Q: What surface does this minibinder cover on its target, a phosphoribosyltransferase domain-containing protein from unclassified Flavobacteriaceae?

The target sequence is: MKDMKNYHFTIDEMHEALINIKKQINKTEWFPEQILSVNRGGCVPGVYLSHAINVPHKVLDVQLRYDNNNPNLEVLRKSIISSSNILIIDDINDTGATFEFIKKSYDSRVTNIRYAALIDNISSSFKVNFRGKKIDKSLDSTWIIFPWEKEMG

The starting binder is: MTEKERKKERLIREFEAEYDKLKRVGKYIREGNDTEETREIYRGAGQRVNELKVQIKEIIAEIKAEQ

The two are predicted to dock like this:
């Protein structure tokens, strides 16, 4: 059994990761009209990115935990109506399950959705378009602790 | 409700119907029912959804211009 190590991801590292994501977007001919952050962990980087690239932000509530029976795709559906280029962002692309669920809910024929993660596990089943930092959990089972996950008080 | 707002609501309802059709036929094709007929239906639904997106954007702009 591999030893688990904790890595405390800092706010400064988040800013650096978002700068990397912004640079990657700017190297393409694609630019988002709308940012959708995956609730909850995606919301913090999503709001920061929204300000950094001046793009509207909304929250996509699609948790796939075993205790969530009602993922809500309404925000995505409404965004597809009004926007062609949509960026979906989360804090980490770990297994890829959340991104796969979202991707299966729409048809790429009528929307041009791309995906970003602050931290991209390259052994994930889902390949994001933009990433802040790469990790490989097949080689190193480090546990990422984000700054908004710290206990307050 | 204004005549333009009523038109917007009609367009959105049509969009939702065509979008659901597009997803259903796309799934049907991926499940092994890939024929000339199913491809034609799929292509037509996609084209109509994209036309509706344009029309909805236009009517929203017209409504805002009147405010």
């Amino acid at each position: 059994m591999k030893d688990m190590k904790n890595y405390h991801f800092t706010i400064d590292e988040m800013h650096e990761a978002l700068i990397n994501i912004k640079k990657q977007i700017n190297k393409t001919e694609w630019f988002p009209e709308q940012i959708l952050s995956v609730n909850r962990g995606g919301c913090v980087p999503g709001v920061y990115l929204s300000h950094a690239i001046n793009v509207p932000h909304k929250v996509l509530d699609v948790q796939l935990r075993y205790d969530n029976n009602n993922p809500n795709l309404e925000v995505l559906r409404k965004s597809i109506i009004s926007s062609s280029n949509i960026l979906i962002i989360d804090d980490i692309n770990d297994t890829g399950a959340t991104f796969e669920f979202i991707k299966k809910s729409y048809d790429s024929r009528v929307t041009n959705i791309r995906y970003a993660a602050l931290i991209d596990n390259i052994s994930s089943s889902f390949k994001v378009n933009f990433r802040g930092k790469k990790i490989d959990k097949s080689l190193d089972s480090t546990w990422i602790i984000f700054p908004w996950e710290k206990e307050m008080g | 409700m204004t005549e333009k707002e009523r038109k917007k609501e009609r367009l959105i309802r049509e969009f939702e119907a065509e979008y659901d059709k597009l997803k259903r036929v796309g799934k049907y094709i991926r499940e092994g029912n890939d024929t000339e007929e199913t491809r034609e239906i799929y292509r037509g639904a996609g084209q109509r959804v994209n036309e509706l997106k344009v029309q909805i954007k236009e009517i929203i702009a017209e409504i805002k211009a009147e405010q």

A: It covers a helix carrying the target's R77, I80 and I81, and a neighboring loop carrying D107, R109 and V110. The patch mixes greasy side chains, charges and exposed backbone, and the binder lays its helices 1 and 2 across it. Nothing here is measured: the structures are models, and every effect on binding is a computational judgment of the modelled interface.

Q: The first step is N50→L, in the binder's helix 2. What happens?

A: The variant is a better predicted binder and becomes the parent sequence, on which the next change is made. Both asparagine and leucine lie against the target's V110, but leucine is probably the more suitable neighbor for a nonpolar valine. Elsewhere, the binder's D20 gains a salt bridge to the target's R77, which may also contribute.

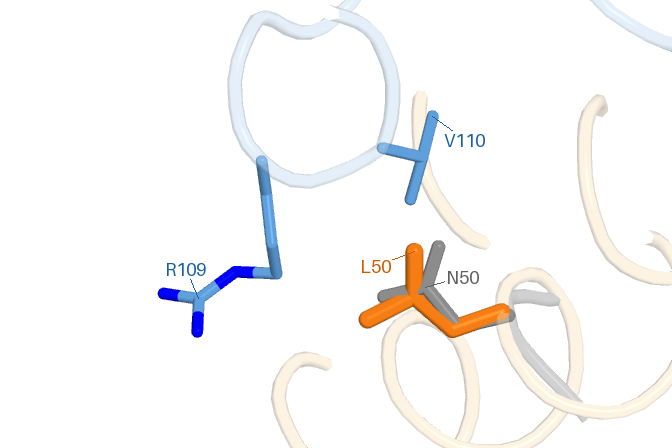
N50→L beside the target's R109 and V110, with the old side chain in gray, the new one in orange and target residues in blue. In every panel, a dashed line is a polar contact in that particular model; the description keeps to bonds found in a majority of the models.

Q: And G46→L, one turn back along that helix?

A: It is predicted to stabilize the complex, and it is kept. Glycine only grazes the target's R109 and V110, whereas leucine rests against R109. It plausibly fills a gap, and it favors a helix more than glycine does. The binder's Y19 gains a hydrogen bond to the backbone of the target's D107, though the binder's L22 and L50 lose touch with V110, and its Y42 stops packing against D107.

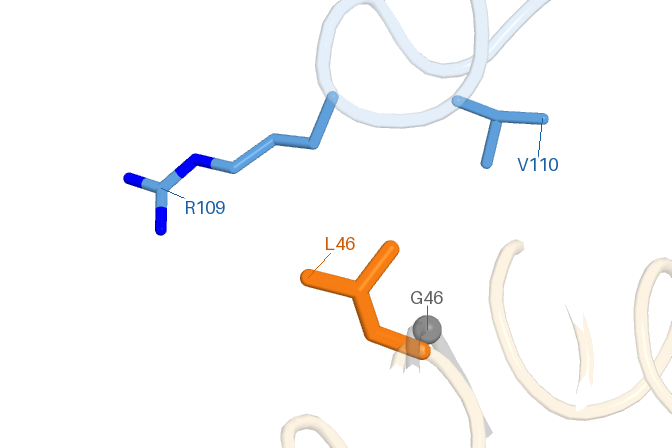
G46→L with the target's R109 and V110.

Q: What does K53→A do, further along helix 2?

A: It makes a much poorer predicted binder and is dropped. The lysine hydrogen-bonds to the backbone of the target's I80, S83 and V110, linking the helix end to the loop. Alanine has neither the reach nor a side-chain donor. The variant cannot be placed reliably on the target, so blaming those bonds is an inference.

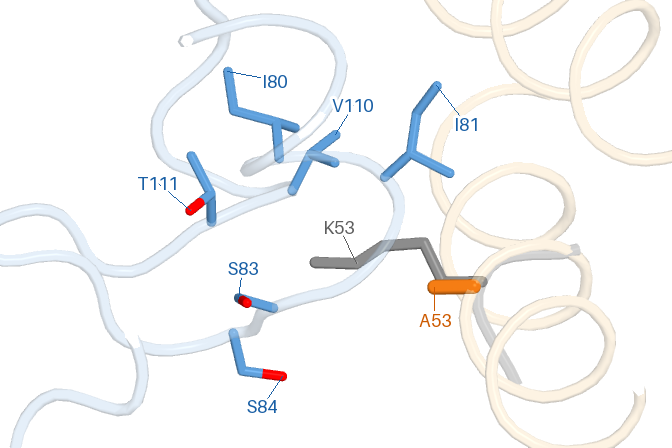
K53→A laid onto the parent's pose, near the target's I80, S83 and V110.

Q: How about Y19→K, in helix 1?

A: The change is predicted to destabilize the complex greatly, so tyrosine stays. Its ring lies against the target's V110 while it hydrogen-bonds to the backbone of D107. Lysine can donate a hydrogen bond but has no broad, flat face, which may be why no dependable binding mode emerges.

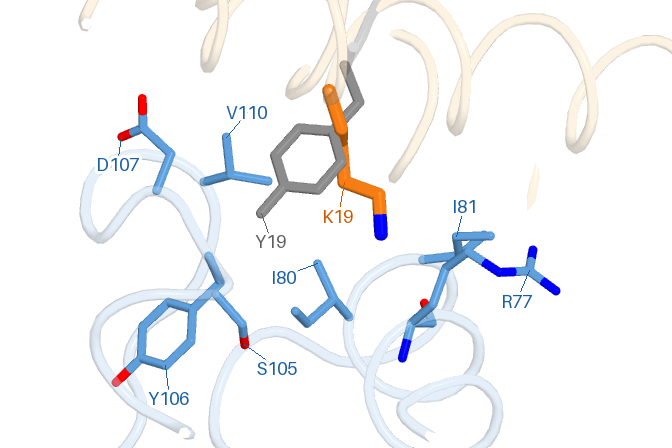
Y19→K laid onto the parent's pose, with the target's R77, D107 and V110.

Q: What follows from L46→Y?

A: A far poorer predicted binder, and the leucine remains. The modelled complex is too uncertain to show where tyrosine sits. Since leucine improves on glycine here, the space beside the target's R109 may take a medium side chain but not a long, rigid ring.

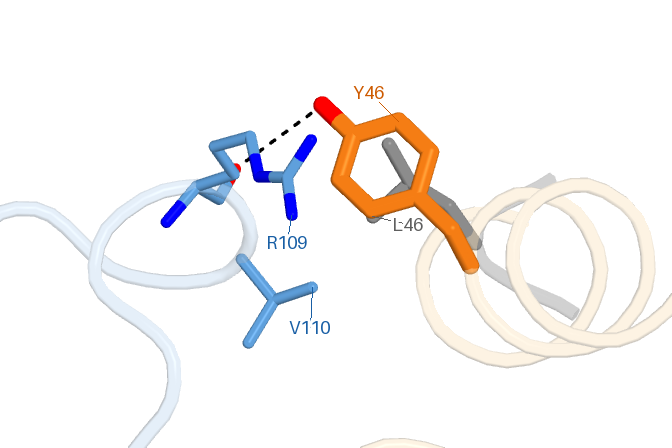
L46→Y beside the target's R109 and V110.

Q: Next comes K53→I. How does it compare?

A: It is predicted to destabilize the complex severely and is set aside, with no trustworthy arrangement to inspect. Isoleucine offers more bulk than alanine, yet its side chain likewise cannot hydrogen-bond to the backbone of the target's I80, S83 and V110. Greasy bulk seems no substitute for a polar tip.

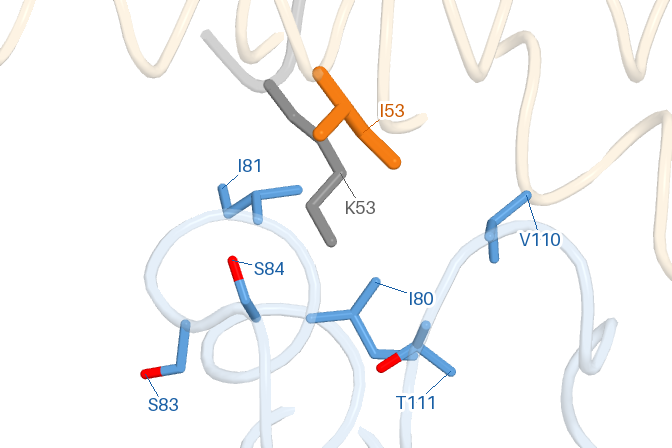
K53→I with the target's I80, S83 and V110.

Q: And Y19→E?

A: This is a much poorer predicted binder, so it is discarded. Its position on the target is unresolved. Glutamate gives up the ring against V110 and would bring negative charge near the target's D107. With both charges faring badly, the loss of tyrosine itself is the likelier common cause.

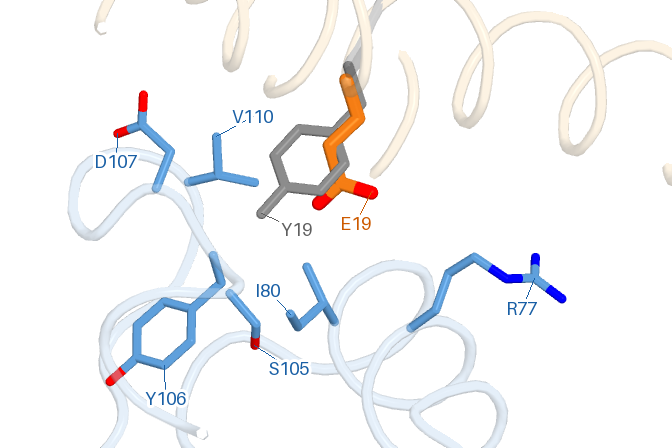
Y19→E laid onto the parent's pose, near the target's R77, D107 and V110.

Q: What if F15→M and E16→M, in helix 1, come together with L46→Y?

A: The set is predicted to destabilize the complex greatly and is not kept. In the parent sequence, F15 lies against the target's I81, E16 forms a salt bridge with R77, and L46 meets R109. The variant gives no reliable contacts to compare. L46→Y is very damaging by itself, so this step says little about the methionines.

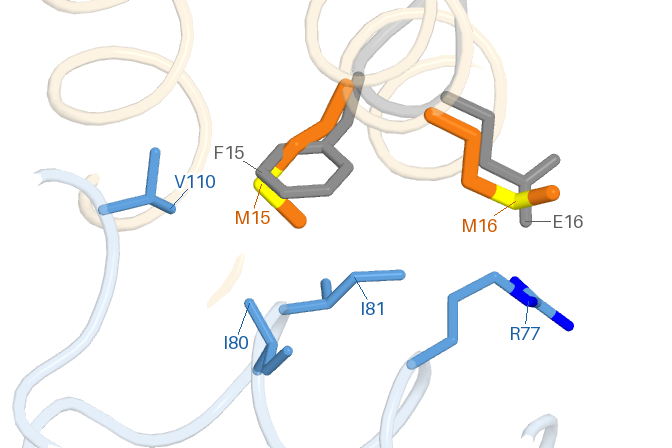
F15→M and E16→M laid onto the parent's pose, with the target's R77, I80 and I81.

Q: Where does K53→Q come out?

A: About level as a predicted binder, so the parent sequence stands. Glutamine keeps the hydrogen bond to the backbone of the target's I80 and adds one to S84, while losing those to S83 and V110. The binder's F15 also picks up contact with I80, and its E16 with I81. This suggests that position 53 needs a long hydrogen-bond donor more than a positive charge.

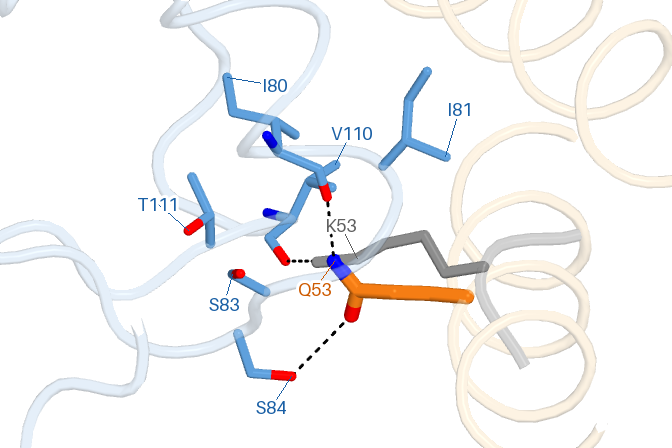
K53→Q among the target's I80, S83, S84 and V110.

Q: What is the effect of K23→L, in helix 1?

A: It yields a better predicted binder, which becomes the new parent sequence. Lysine merely brushes the target's S105, while leucine settles against Y106. A nonpolar side chain next to that aromatic residue probably extends the packed area of the interface.

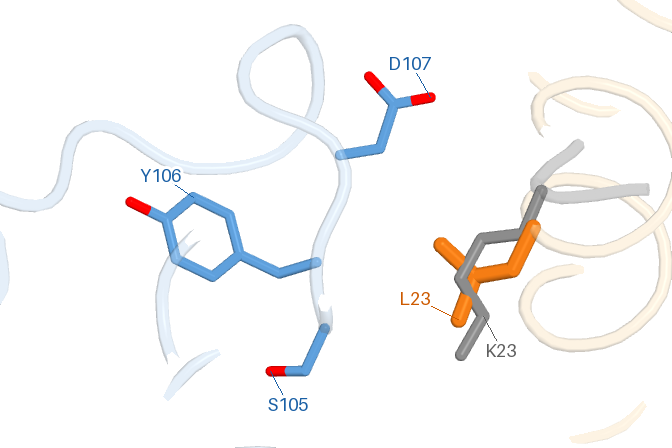
K23→L with the target's S105, Y106 and D107.

Q: How does K53→I fare on this parent sequence?

A: It is a poorer predicted binder again, though less drastically, and is dropped. This time the contacts can be read. Isoleucine only skims the target's I80, I81 and V110, and the lysine's backbone hydrogen bonds are gone. The binder's K57 also loses its salt bridge to the target's E33, while its Y19 gains contact with R77. That supports the case for a donor at 53.

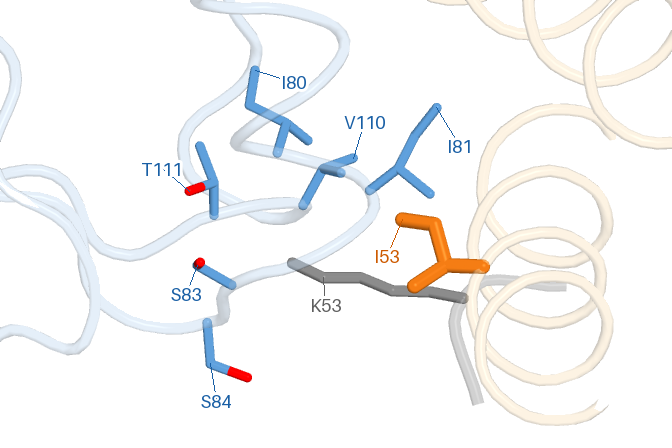
K53→I near the target's I80, I81, S83 and V110.

Q: What about I12→V and E16→R in helix 1, plus V49→F in helix 2?

A: Together they are predicted to destabilize the complex severely, and none is kept. Beforehand, I12 lightly touches the target's I81, E16 sits near the like-charged E74, and V49 rests on V110. Arginine might relieve that repulsion but would approach R77, and phenylalanine might crowd V110. With no credible model of the complex and no change tested alone, the cause stays open.

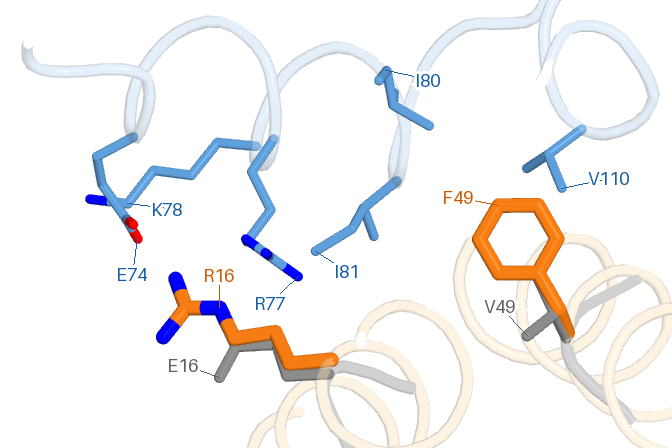
E16→R and V49→F laid onto the parent's pose, with the target's E74, R77 and V110.

Q: And K57→L, late in helix 2?

A: Predicted binding is essentially unchanged, so lysine is retained. Leucine trades a salt bridge to the target's E33, a hydrogen bond to S84 and contact with S83 for packing against S82. Meanwhile the binder's E16 gains a salt bridge to R77 and contact with I81. The gains may simply offset the losses.

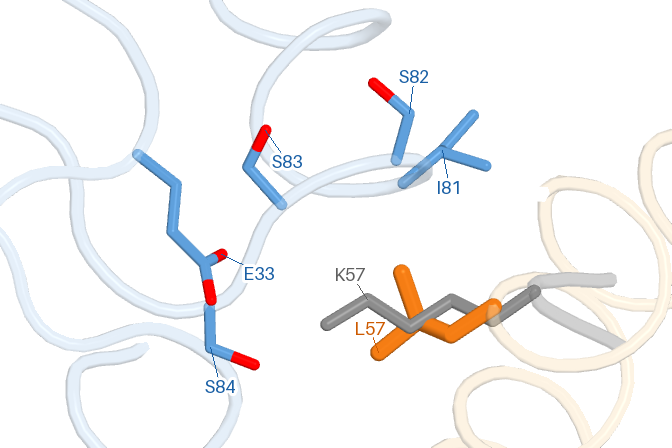
K57→L with the target's E33, S82, S83 and S84.

Q: What comes of combining D20→E, L23→H and V49→F?

A: The result is a far poorer predicted binder and is abandoned. The changes touch D20's salt bridge to the target's R77, L23's contact with Y106 and V49's with V110, but the model is too doubtful to show what replaces them. V49→F appears in both this set and the previous combination, making it a suspect without isolating it.

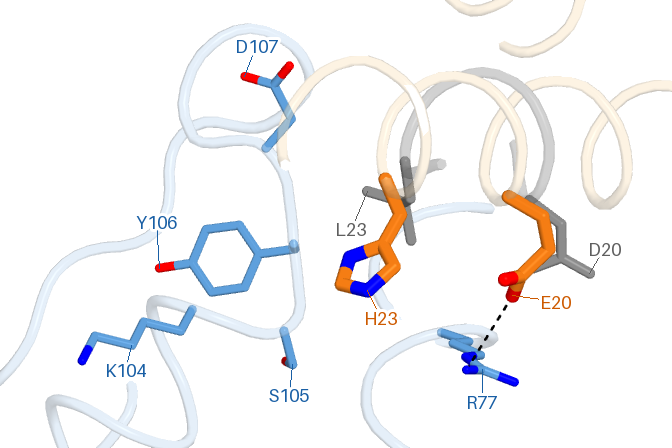
L23→H and D20→E near the target's R77, Y106 and D107.

Q: How do V54→A, K57→R and I60→L do together, all in helix 2?

A: They are predicted to stabilize the complex, and all are carried forward. Arginine keeps the salt bridge to the target's E33 and shifts from S83 and S84 to S82, lying against it and hydrogen-bonding to its backbone. L60 also reaches S82, where isoleucine makes no lasting contact, and the binder's Y19 gains contact with R77. Neither residue at 54 steadily meets the target. A closer fit around S82 is a plausible explanation, but no single change can take the credit.

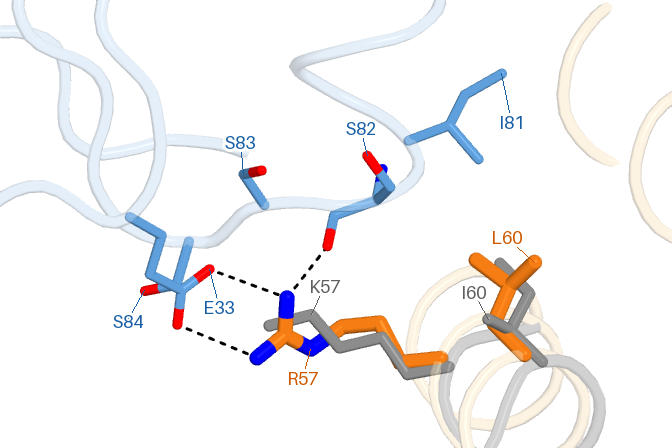
K57→R and I60→L with the target's E33, S82, S83 and S84.

Q: And L22→F with L46→E and K53→Q?

A: That combination is a much poorer predicted binder, with no settled placement, so the parent sequence holds. There, L22 meets the target's D107, L46 meets R109, and K53 touches I81 alongside its backbone bonds. K53→Q is neutral on an earlier parent, so suspicion leans toward the larger residue at 22 or the lost leucine at 46, even though glutamate could in principle pair with R109.

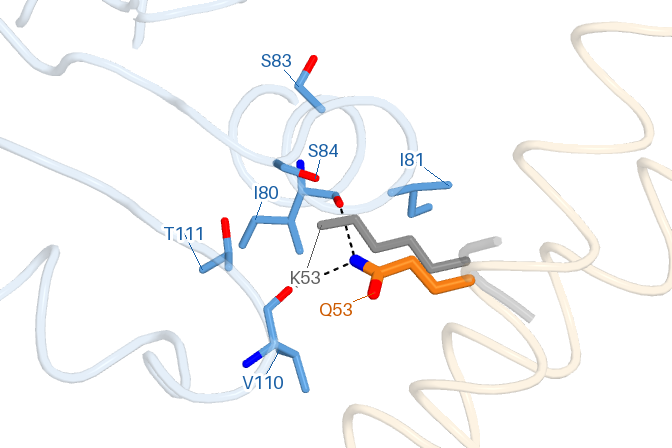
K53→Q beside the target's I80, S83, S84 and V110.

Q: What does E16→S do?

A: It is predicted to leave the complex about as stable, and is not adopted. Glutamate lies against the target's R77 but also near the negative E74, while serine makes only glancing contact with R77 and I81. Relief from repulsion may balance the lost packing.

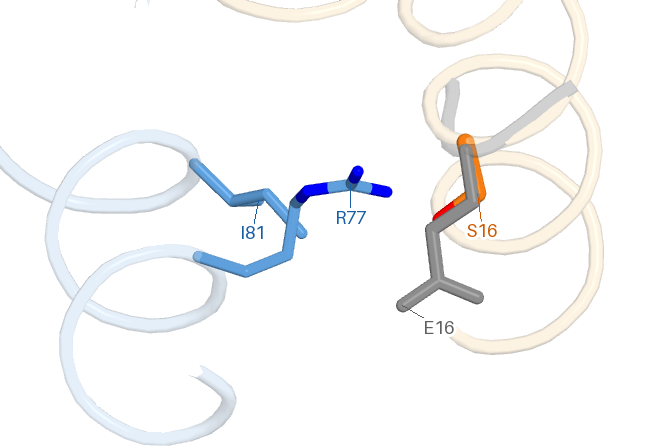
E16→S with the target's R77 and I81.

Q: And L22→N, in helix 1?

A: It is neither a better nor a poorer predicted binder, so leucine stays. Asparagine hydrogen-bonds to the target's D107 instead of just resting against it, a reasonable match for a carboxylate. However, the binder's E16 and Y19 stop packing against R77, and its K53 against I81, which may cancel any benefit.

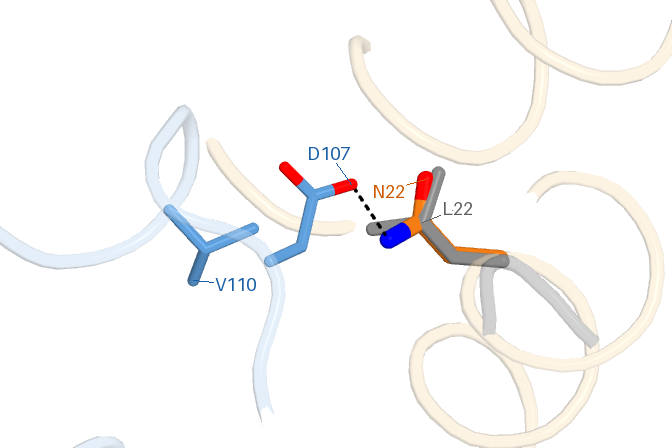
L22→N beside the target's D107 and V110.

Q: Which design comes out best overall?

A: The one carrying K23→L, G46→L, N50→L, V54→A, K57→R and I60→L. It is a far better predicted binder than the start, and its interface is modelled with confidence.

Its sequence is: MTEKERKKERLIREFEAEYDKLLRVGKYIREGNDTEETREIYRGALQRVLELKAQIREILAEIKAEQ

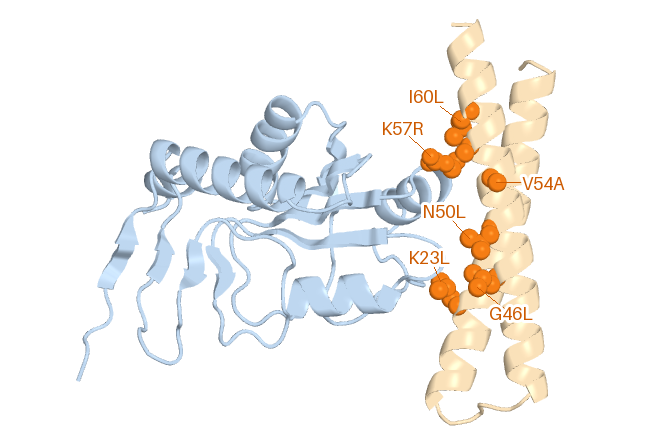
The whole final complex, with the target pale blue, the binder pale orange and side chains that differ from the start as orange spheres.

Q: So what does this target want from a binder?

A: The predictions favor tyrosine at binder position 19, against the target's V110 and bonded to the backbone of D107, and a long donor at 53, lysine or glutamine, for the backbone around I80. Around these they favor medium nonpolar side chains: leucine at 23 against Y106, at 46 against R109, and at 50, although that residue ends up without steady target contact. The binder's I12, F15 and I56 cover I81, its V49 meets V110, and its Y42 hydrogen-bonds to D107, though none is tested alone.

At the edges, the favored design pairs the binder's D20 with the target's R77 and its R57 with E33, and sets L60 against S82. Positions 16, 22 and 57 each tolerate a quite different side chain. The predictions argue against lysine or glutamate at 19, alanine or isoleucine at 53, tyrosine at 46 and, less certainly, phenylalanine at 49.